# An Antibody Fv Against a Multi-ubiquitin Domain-containing Protein

The starting design is an antibody Fv that rests against the strands and loops of a multi-ubiquitin domain-containing protein, chiefly through its heavy chain (HC), with lesser contact from the light chain (LC).

Target: MASGFQRGKKRTPKLEGRGQLESVEREGPFKEWLGMPDLYRYTLVVDGTTYSYQTEDAELPVSVGDRVVFRYKETRAGNWVDRNSLGVAIDPSTYQRDS

Starting design: VH: EVQLVESGGGLVQPGGSLRLSCAASGFLRKGDLYNWVRQAPGKGLEWVGEILPRLLNDTTHYAESVKGRFTISRDDSKNSLYLQMNSLKTEDTAVYYCARELVFMDYDNKVRYVMDPWGQGTTVTVSS VL: DIVMTQTPLSLSVTPGQPASISCKSSQSLLTSDGFNQLNWVLQKPGQSPQRLIYEGSKRFSGVPDRFSGSGSGTDFTLKISRVEAEDVGVYYCMQTLTPLTFGQGTKLEIK

Predicted structure:
Amino acid sequence: MASGFQRGKKRTPKLEGRGQLESVEREGPFKEWLGMPDLYRYTLVVDGTTYSYQTEDAELPVSVGDRVVFRYKETRAGNWVDRNSLGVAIDPSTYQRDS
Amino acid sequence: EVQLVESGGGLVQPGGSLRLSCAASGFLRKGDLYNWVRQAPGKGLEWVGEILPRLLNDTTHYAESVKGRFTISRDDSKNSLYLQMNSLKTEDTAVYYCARELVFMDYDNKVRYVMDPWGQGTTVTVSS
Amino acid sequence: DIVMTQTPLSLSVTPGQPASISCKSSQSLLTSDGFNQLNWVLQKPGQSPQRLIYEGSKRFSGVPDRFSGSGSGTDFTLKISRVEAEDVGVYYCMQTLTPLTFGQGTKLEIK
């Protein structure tokens, strides 16, 4: 067996993620590479899948228990959420009027 | 700046076991990769194995020459990585380095990888 | 595994003269985001590897500008415009697209 893991692929389309935010862990802030500002790194678990997210903000625009939506990439280092794509999902089927 | 310091090297007989440590001066970042690399006397650098980010359940991969004999693990409470080496052979004699593969997302939402830092190395000698 | 092939394996250079080292990979090292996963490291006598170049052509902070990297995909070159005594050591190319693999090394000596 010559190689067990391969990541040399064509450009991956942006993926859409969604689900219930089950947990959040924050690290940082860290000084990052290339003159980036200090960034927090968040570990998000959404419907059992783990995602990485970086932001300047010490708080997220979402909370554990929310249904969330975002865009992400699959990488050798896991799933990474695009900046400014994380938000609370508004589900039309749950968009009910109190009667 | 994060520094990596290896320890635990020494003299061991063939068939023996040894456990190497790689201590980080800061946190082991959950999003980064860590590698063990070795160098036999007078030879080039050879990859030994990797541990993927904590977020991927510490998934590990190994060079074929060590698979089944070596195990990489991490302990976040001690900010340390370990290389457990079993069934050692004379060809495992080398200086062993740990190295971080820093992972980050740039302003254009592109994920990038940078090898930094390298540890100073610890020497393992497998000899009768 | 991605095979990394360096040439030459040994280089003897008069101080002040240029040096050039080639590294070829068996597969393209370009990611889907357009970055070459190719690094150059220097191992000076008795020392651990130290970083020089990442992403094929970018110098790490503190690396003298006489070092330059070029190339893309499968063919990469490290150049030293004027070799100095402190540049002695073994130069390795290394790919980070998959589990790491290294070139054989190029030993640079001053003559």

Numbering is sequential along each chain. CDR-H1 meets a charged patch formed by target Glu25, Glu27, Glu32 and Arg41. CDR-H2 lies against target Thr50 and the loop bearing Arg76, while the long CDR-H3 spreads across target Trp33 and the stretch from Trp80 to Arg83. All structures and changes in binding described here come from prediction, not measurement.

Each design is compared with the parent, the best design up to that point.

## The rim of the interface

Histidine in place of HC Leu28 is predicted to be harmless but no help, and the parent stays. The leucine only grazes target Glu27, and the histidine finds no lasting partner, which suggests that this side chain contributes little.

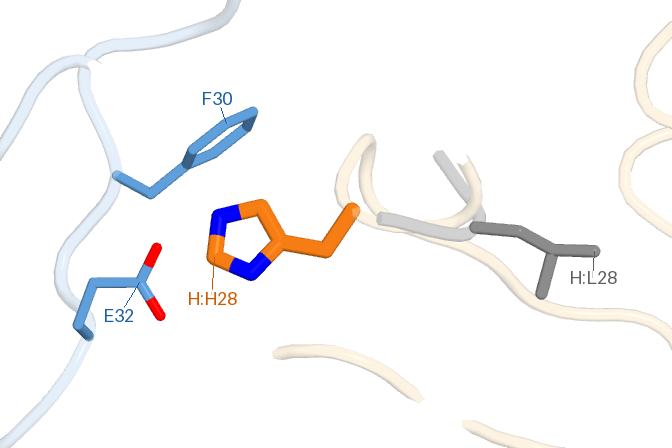
Histidine (orange) in place of HC Leu28 (gray), with target Phe30 and Glu32 (blue) and the old binder overlaid on the new pose. Only one of the repeated predictions is pictured each time, with dashes for its possible hydrogen bonds; a bond that most other predictions lack is treated as absent in the text.

Tyrosine in place of LC Pro99 is predicted to strengthen binding, and this design becomes the parent. The proline, in CDR-L3, rests on target Phe5, whereas the tyrosine makes no consistent contact with the target. The contacts do not explain the gain.

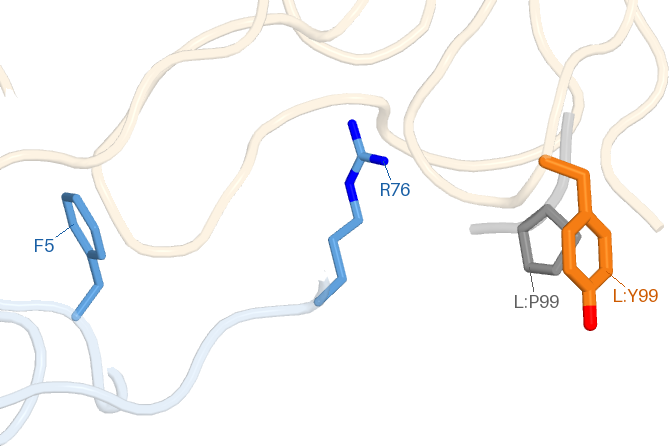
Tyrosine in place of LC Pro99, with target Phe5 and Arg76.

## Across the heavy-chain loops

Leucine in place of HC Phe104 is predicted to weaken binding and is not kept. In the parent, this CDR-H3 ring lies against target Leu34. Leucine also reaches Glu32, Trp33 and Met36, but the backbone hydrogen bond from HC Asp106 to target Arg83 disappears, as do LC contacts with target Trp33 and Arg76. Touching more residues locally may not make up for losses elsewhere.

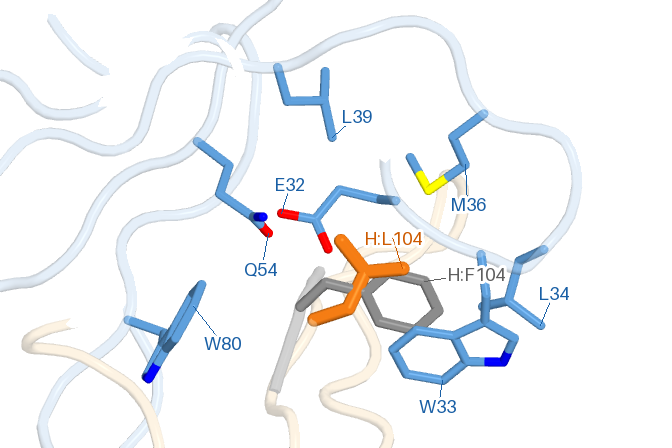
Leucine in place of HC Phe104, with target Glu32, Trp33, Leu34 and Met36.

A design with leucine in place of HC Phe27, valine in place of HC Leu52, glutamate in place of HC Asp106 and glycine in place of HC Asp116 is predicted to be very harmful. In the parent, Phe27 leans on target Phe30 and Asp106 makes its backbone bond to target Arg83, while the other two hardly reach the target. The variant cannot be placed reliably, so no one substitution can be blamed.

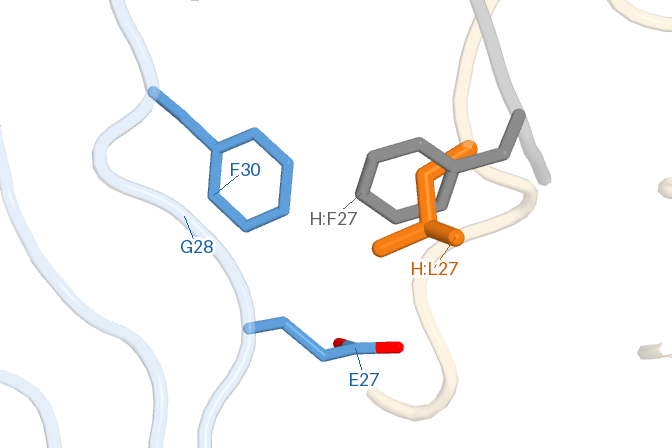
Leucine in place of HC Phe27, with target Glu27, Gly28 and Phe30.

Together, tyrosine in place of HC Asp32, lysine in place of HC Leu56, aspartate in place of HC Glu101 and histidine in place of HC Tyr113 are predicted to weaken binding. Tyr32 trades a salt bridge with target Arg41 for packing and a hydrogen bond to target Glu32. Lys56 leaves target Ala77 and Gly78, and His113 no longer rests on target Arg76. Asp101 keeps its charge but loses the salt bridge to that arginine, perhaps because it is one carbon shorter. The separate costs are unknown.

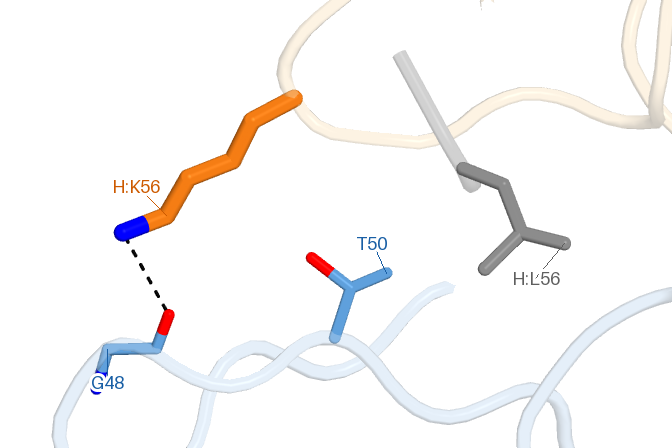
Lysine in place of HC Leu56, with target Gly48 and Thr50 and the old binder overlaid on the new pose.

Combining valine in place of HC Leu28, lysine in place of HC Arg29, asparagine in place of HC Asp106 and leucine in place of LC Tyr54 is predicted to weaken binding greatly. Lys29 stays near the like charge of target Arg41 but lacks the arginine's salt bridge to target Glu32. Asn106 touches target Met36 and gives up the backbone bond to Arg83. The other two positions remain marginal, so the lost polar contacts are plausible, though unisolated, causes.

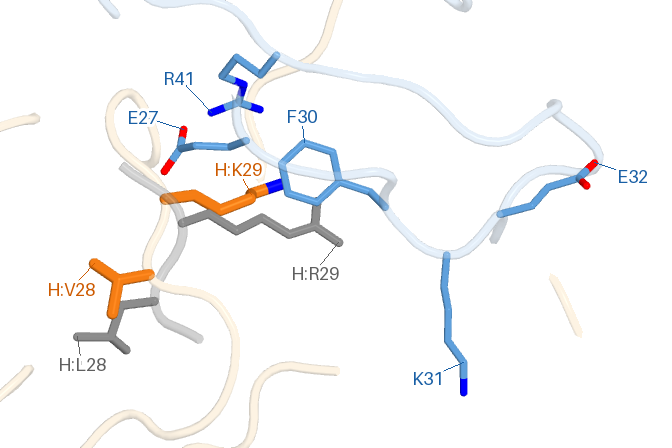
Lysine in place of HC Arg29 and valine in place of HC Leu28, with target Glu27, Phe30, Glu32 and Arg41.

Isoleucine in place of HC Pro53 is predicted to be helpful and is carried forward. The proline, in CDR-H2, sits against target Ala77, while the isoleucine has no stable target contact. Around it, HC Leu52 takes up Ala77, HC Leu55 and Leu56 leave their former partners, HC Lys30 gains a backbone hydrogen bond to target Arg41, and HC Leu102 meets target Trp33. Proline restricts the backbone, so replacing it may let the loops settle more favorably.

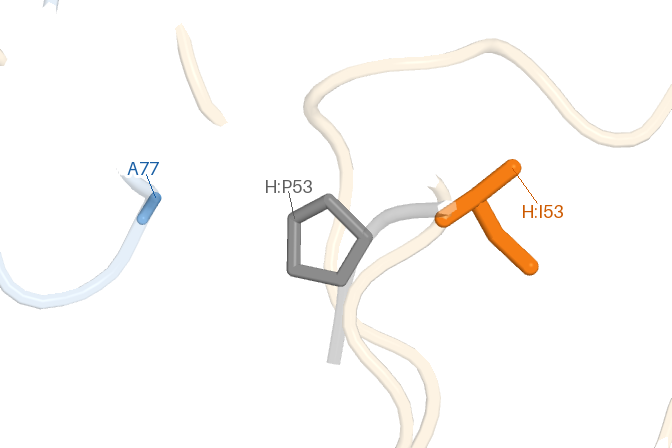
Isoleucine in place of HC Pro53, with target Ala77.

## Around target Glu32 and Trp33

Methionine in place of HC Arg29 is predicted to be very harmful. The arginine lies along target Phe30 and Arg41 and forms a salt bridge with Glu32. Methionine, long but uncharged, holds none of these contacts, and neighboring HC Lys30 loses a salt bridge to target Glu27. The arginine's interactions appear to outweigh any repulsion from target Arg41.

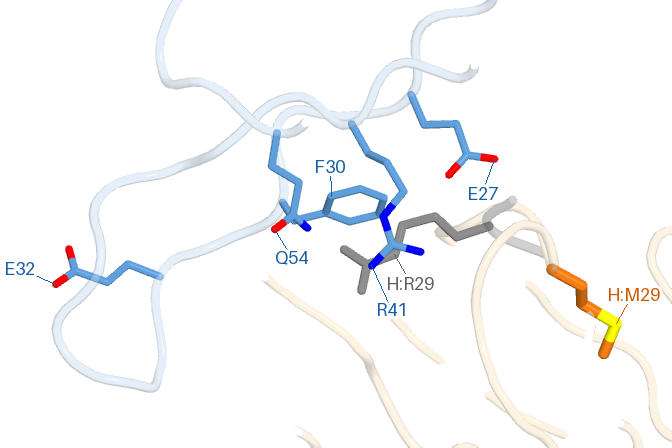
Methionine in place of HC Arg29, with target Glu27, Phe30, Glu32 and Arg41.

A design with threonine in place of HC Phe104, serine in place of HC Tyr107, aspartate in place of HC Asn109 and aspartate in place of LC Ser32 is predicted to strengthen binding, and all four substitutions pass into the parent. Where the phenylalanine covers target Trp33 and Leu34, threonine fits against Glu32 and Trp33 and hydrogen-bonds to Gln54. Its hydroxyl offers chemistry that the earlier leucine lacks.

HC Ser107 largely withdraws from target Met36 and Pro37. HC Asp109 preserves the hydrogen bonds to target Lys73 and Arg83, despite the nearby negative charge of Asp82. LC Asp32 loses the serine's bond to target Thr12, while adjacent LC Asp33 gains a salt bridge with target Lys73. The credit belongs to the set as a whole.

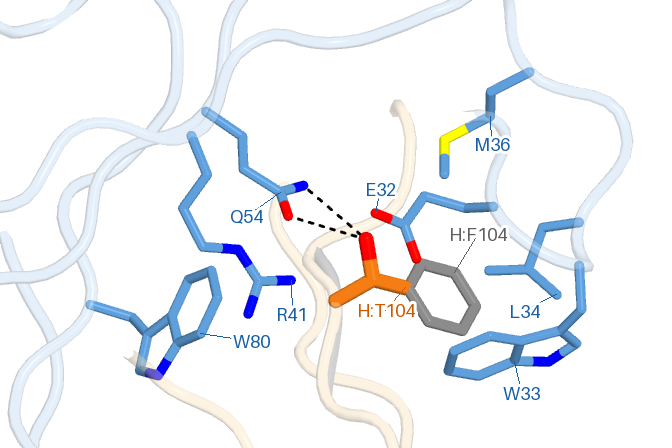
Threonine in place of HC Phe104, with target Glu32, Trp33, Leu34 and Gln54.

Leucine in place of HC Arg29, valine in place of HC Thr104, asparagine in place of HC Asp109 and serine in place of LC Thr31 are jointly predicted to weaken binding sharply. No dependable pose emerges. Leucine lacks the charge that pairs with target Glu32, and valine has no hydroxyl to offer target Gln54. Judging by the methionine design, losing Arg29 could be enough.

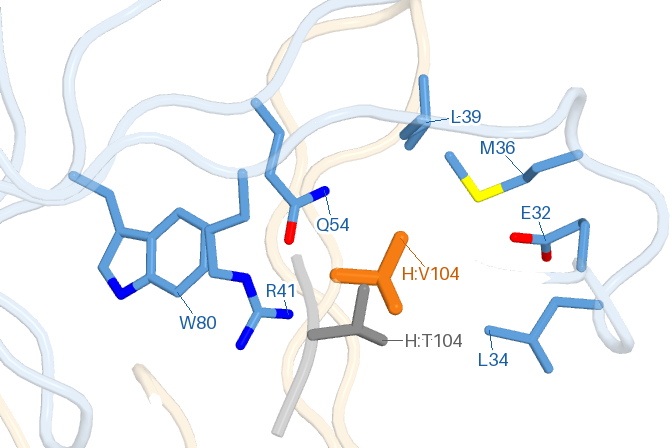
Valine in place of HC Thr104, with target Glu32, Leu34, Gln54 and Trp80.

## Target Val45 and the charged contacts

Isoleucine in place of HC Leu56 is predicted to leave binding about the same, so leucine stays. Either isomer rests on target Val45, consistent with a hydrophobic contact that tolerates a change in branching. Added contacts elsewhere, including those of LC Asp32 with target Lys9 and Lys10, bring no evident benefit.

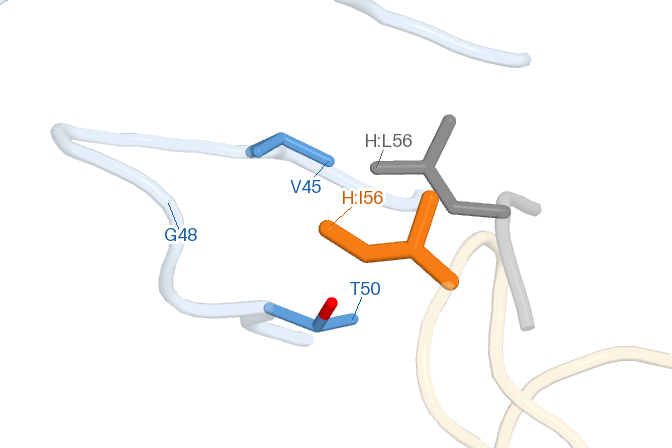
Isoleucine in place of HC Leu56, with target Val45, Gly48 and Thr50.

Valine in place of HC Arg29 is predicted to weaken binding greatly. The variant's position on the target is uncertain, but a short, neutral side chain cannot reproduce the salt bridge to target Glu32 and is unlikely to span Phe30 and Arg41. As with methionine, the loss traces to this position alone.

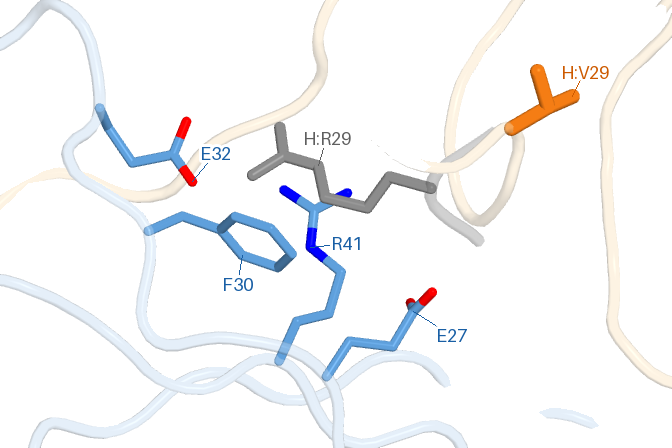
Valine in place of HC Arg29, overlaid on the parent's pose, with target Glu27, Phe30, Glu32 and Arg41.

Leucine in place of HC Glu101 is predicted to be harmful. This CDR-H3 glutamate forms a salt bridge with target Arg76, which leucine merely brushes. HC Leu33 comes to lie against the arginine, but nonpolar contact seems a poor replacement for the charge pair.

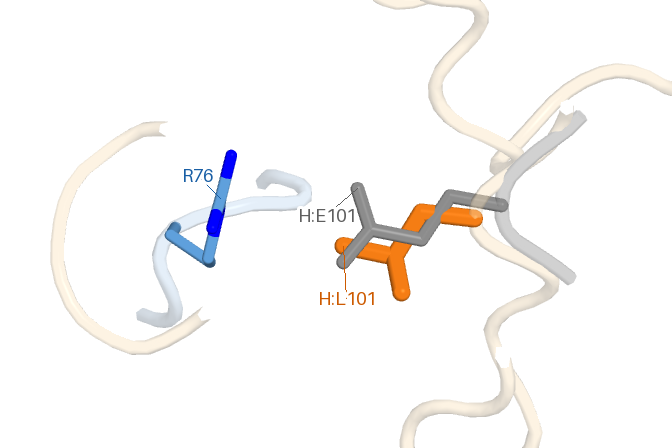
Leucine in place of HC Glu101, with target Arg76.

## Along the target's strands

A design with leucine in place of HC Phe27, proline in place of HC Leu28, glutamine in place of HC Arg29 and tyrosine in place of HC Arg54 is predicted to be very harmful. Leu27 retains little of the ring's contact with target Glu27 and Phe30. Gln29 makes a backbone hydrogen bond to target Glu27 but loses the arginine's packing and salt bridge. New contacts, from Pro28 to target Phe30 and Arg41 and from Tyr54 to target Gly78 and Asn79, apparently fail to compensate. The result fits the other Arg29 replacements, although it isolates no cause.

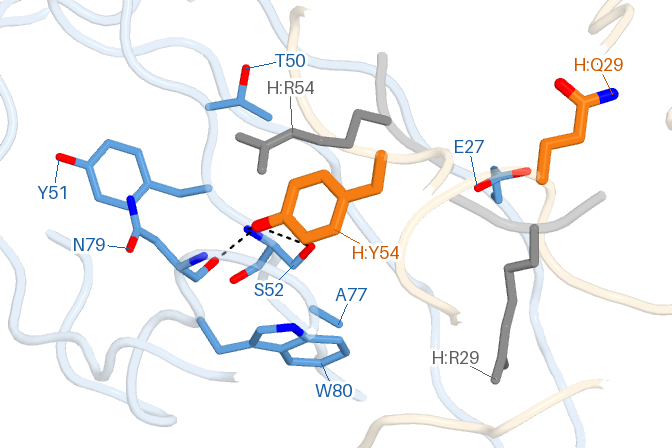
Tyrosine in place of HC Arg54 and glutamine in place of HC Arg29, with target Glu27, Thr50 and Asn79.

Tryptophan in place of HC Met105 is predicted to weaken binding severely. The methionine lies against target Trp80 and Val81. Tryptophan keeps Trp80 and the backbone bond to target Arg83 but exchanges Val81 for Lys73, and HC Leu102, Thr104 and Val111 all lose packing. The bulky, rigid ring probably disturbs the seating of CDR-H3.

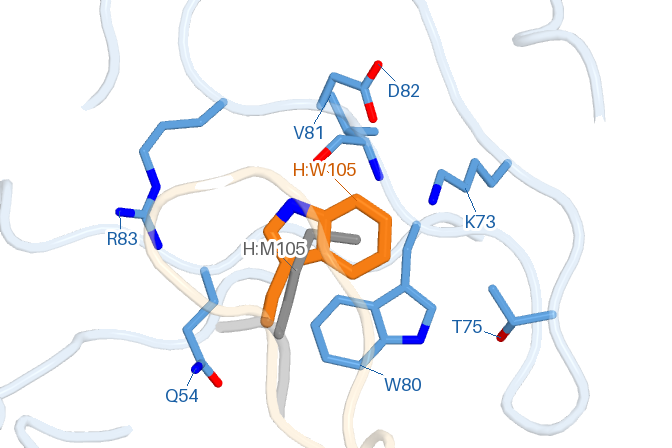
Tryptophan in place of HC Met105, with target Lys73, Trp80, Val81 and Arg83.

Combining glutamate in place of HC Lys30, glutamine in place of HC Asp32, valine in place of HC Ser107 and glutamine in place of LC Thr96 is predicted to be very harmful. Lys30 forms a salt bridge with target Glu25 and backbone bonds with Glu27 and Arg41, whereas the glutamate abandons this patch for target Thr43 and Thr50. Gln32 forfeits the salt bridge to target Arg41. The other two positions change little in their contacts, which points to lost charge complementarity in CDR-H1 without proving it.

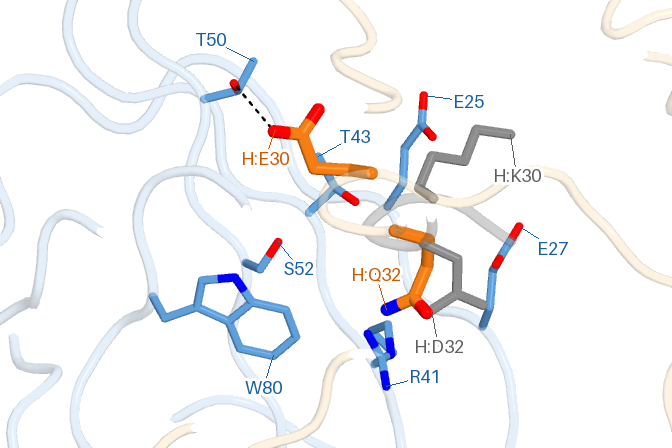
Glutamate in place of HC Lys30 and glutamine in place of HC Asp32, with target Glu25, Glu27, Arg41, Thr43 and Thr50.

## The whole interface

The best design of the series carries HC Ile53, Thr104, Ser107 and Asp109, together with LC Asp32 and Tyr99. It is predicted to bind far more strongly than the starting design, and its interface is modelled with confidence.

Final design: VH: EVQLVESGGGLVQPGGSLRLSCAASGFLRKGDLYNWVRQAPGKGLEWVGEILIRLLNDTTHYAESVKGRFTISRDDSKNSLYLQMNSLKTEDTAVYYCARELVTMDSDDKVRYVMDPWGQGTTVTVSS VL: DIVMTQTPLSLSVTPGQPASISCKSSQSLLTDDGFNQLNWVLQKPGQSPQRLIYEGSKRFSGVPDRFSGSGSGTDFTLKISRVEAEDVGVYYCMQTLTYLTFGQGTKLEIK

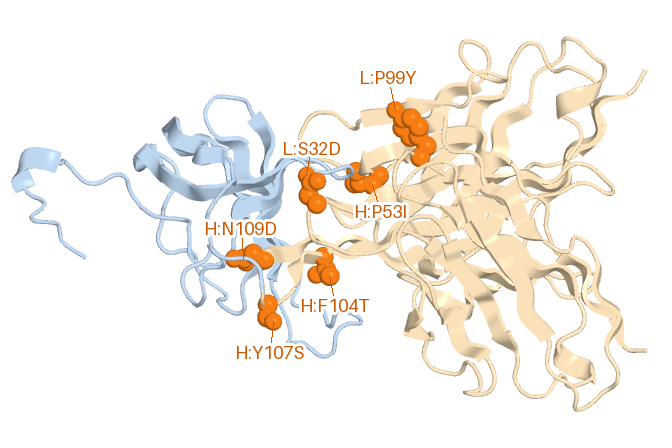
The final complex, with the target in pale blue, the binder in pale orange and the side chains that differ from the start as orange spheres.

The predictions favor a binder that matches this target's charges. The clearest preference is for arginine at HC 29, against target Phe30 and Glu32: every design replacing it fares much worse, including one with lysine. Glutamate is favored at HC 101, opposite target Arg76. Combined substitutions give weaker support for lysine at HC 30 near target Glu25 and aspartate at HC 32 near target Arg41.

In CDR-H3, the predictions favor flexible methionine at HC 105 against target Trp80 and Val81, with the backbone bonds to Arg83 intact. Threonine suits HC 104 near target Gln54, at least alongside its companion substitutions. Isoleucine at HC 53 and tyrosine at LC 99 are preferred to proline despite making no steady contact, and HC 56 accepts leucine or isoleucine. The changes to avoid are neutralizing, shortening or reversing the HC salt-bridge partners named above, and placing leucine at HC 104 or tryptophan at HC 105.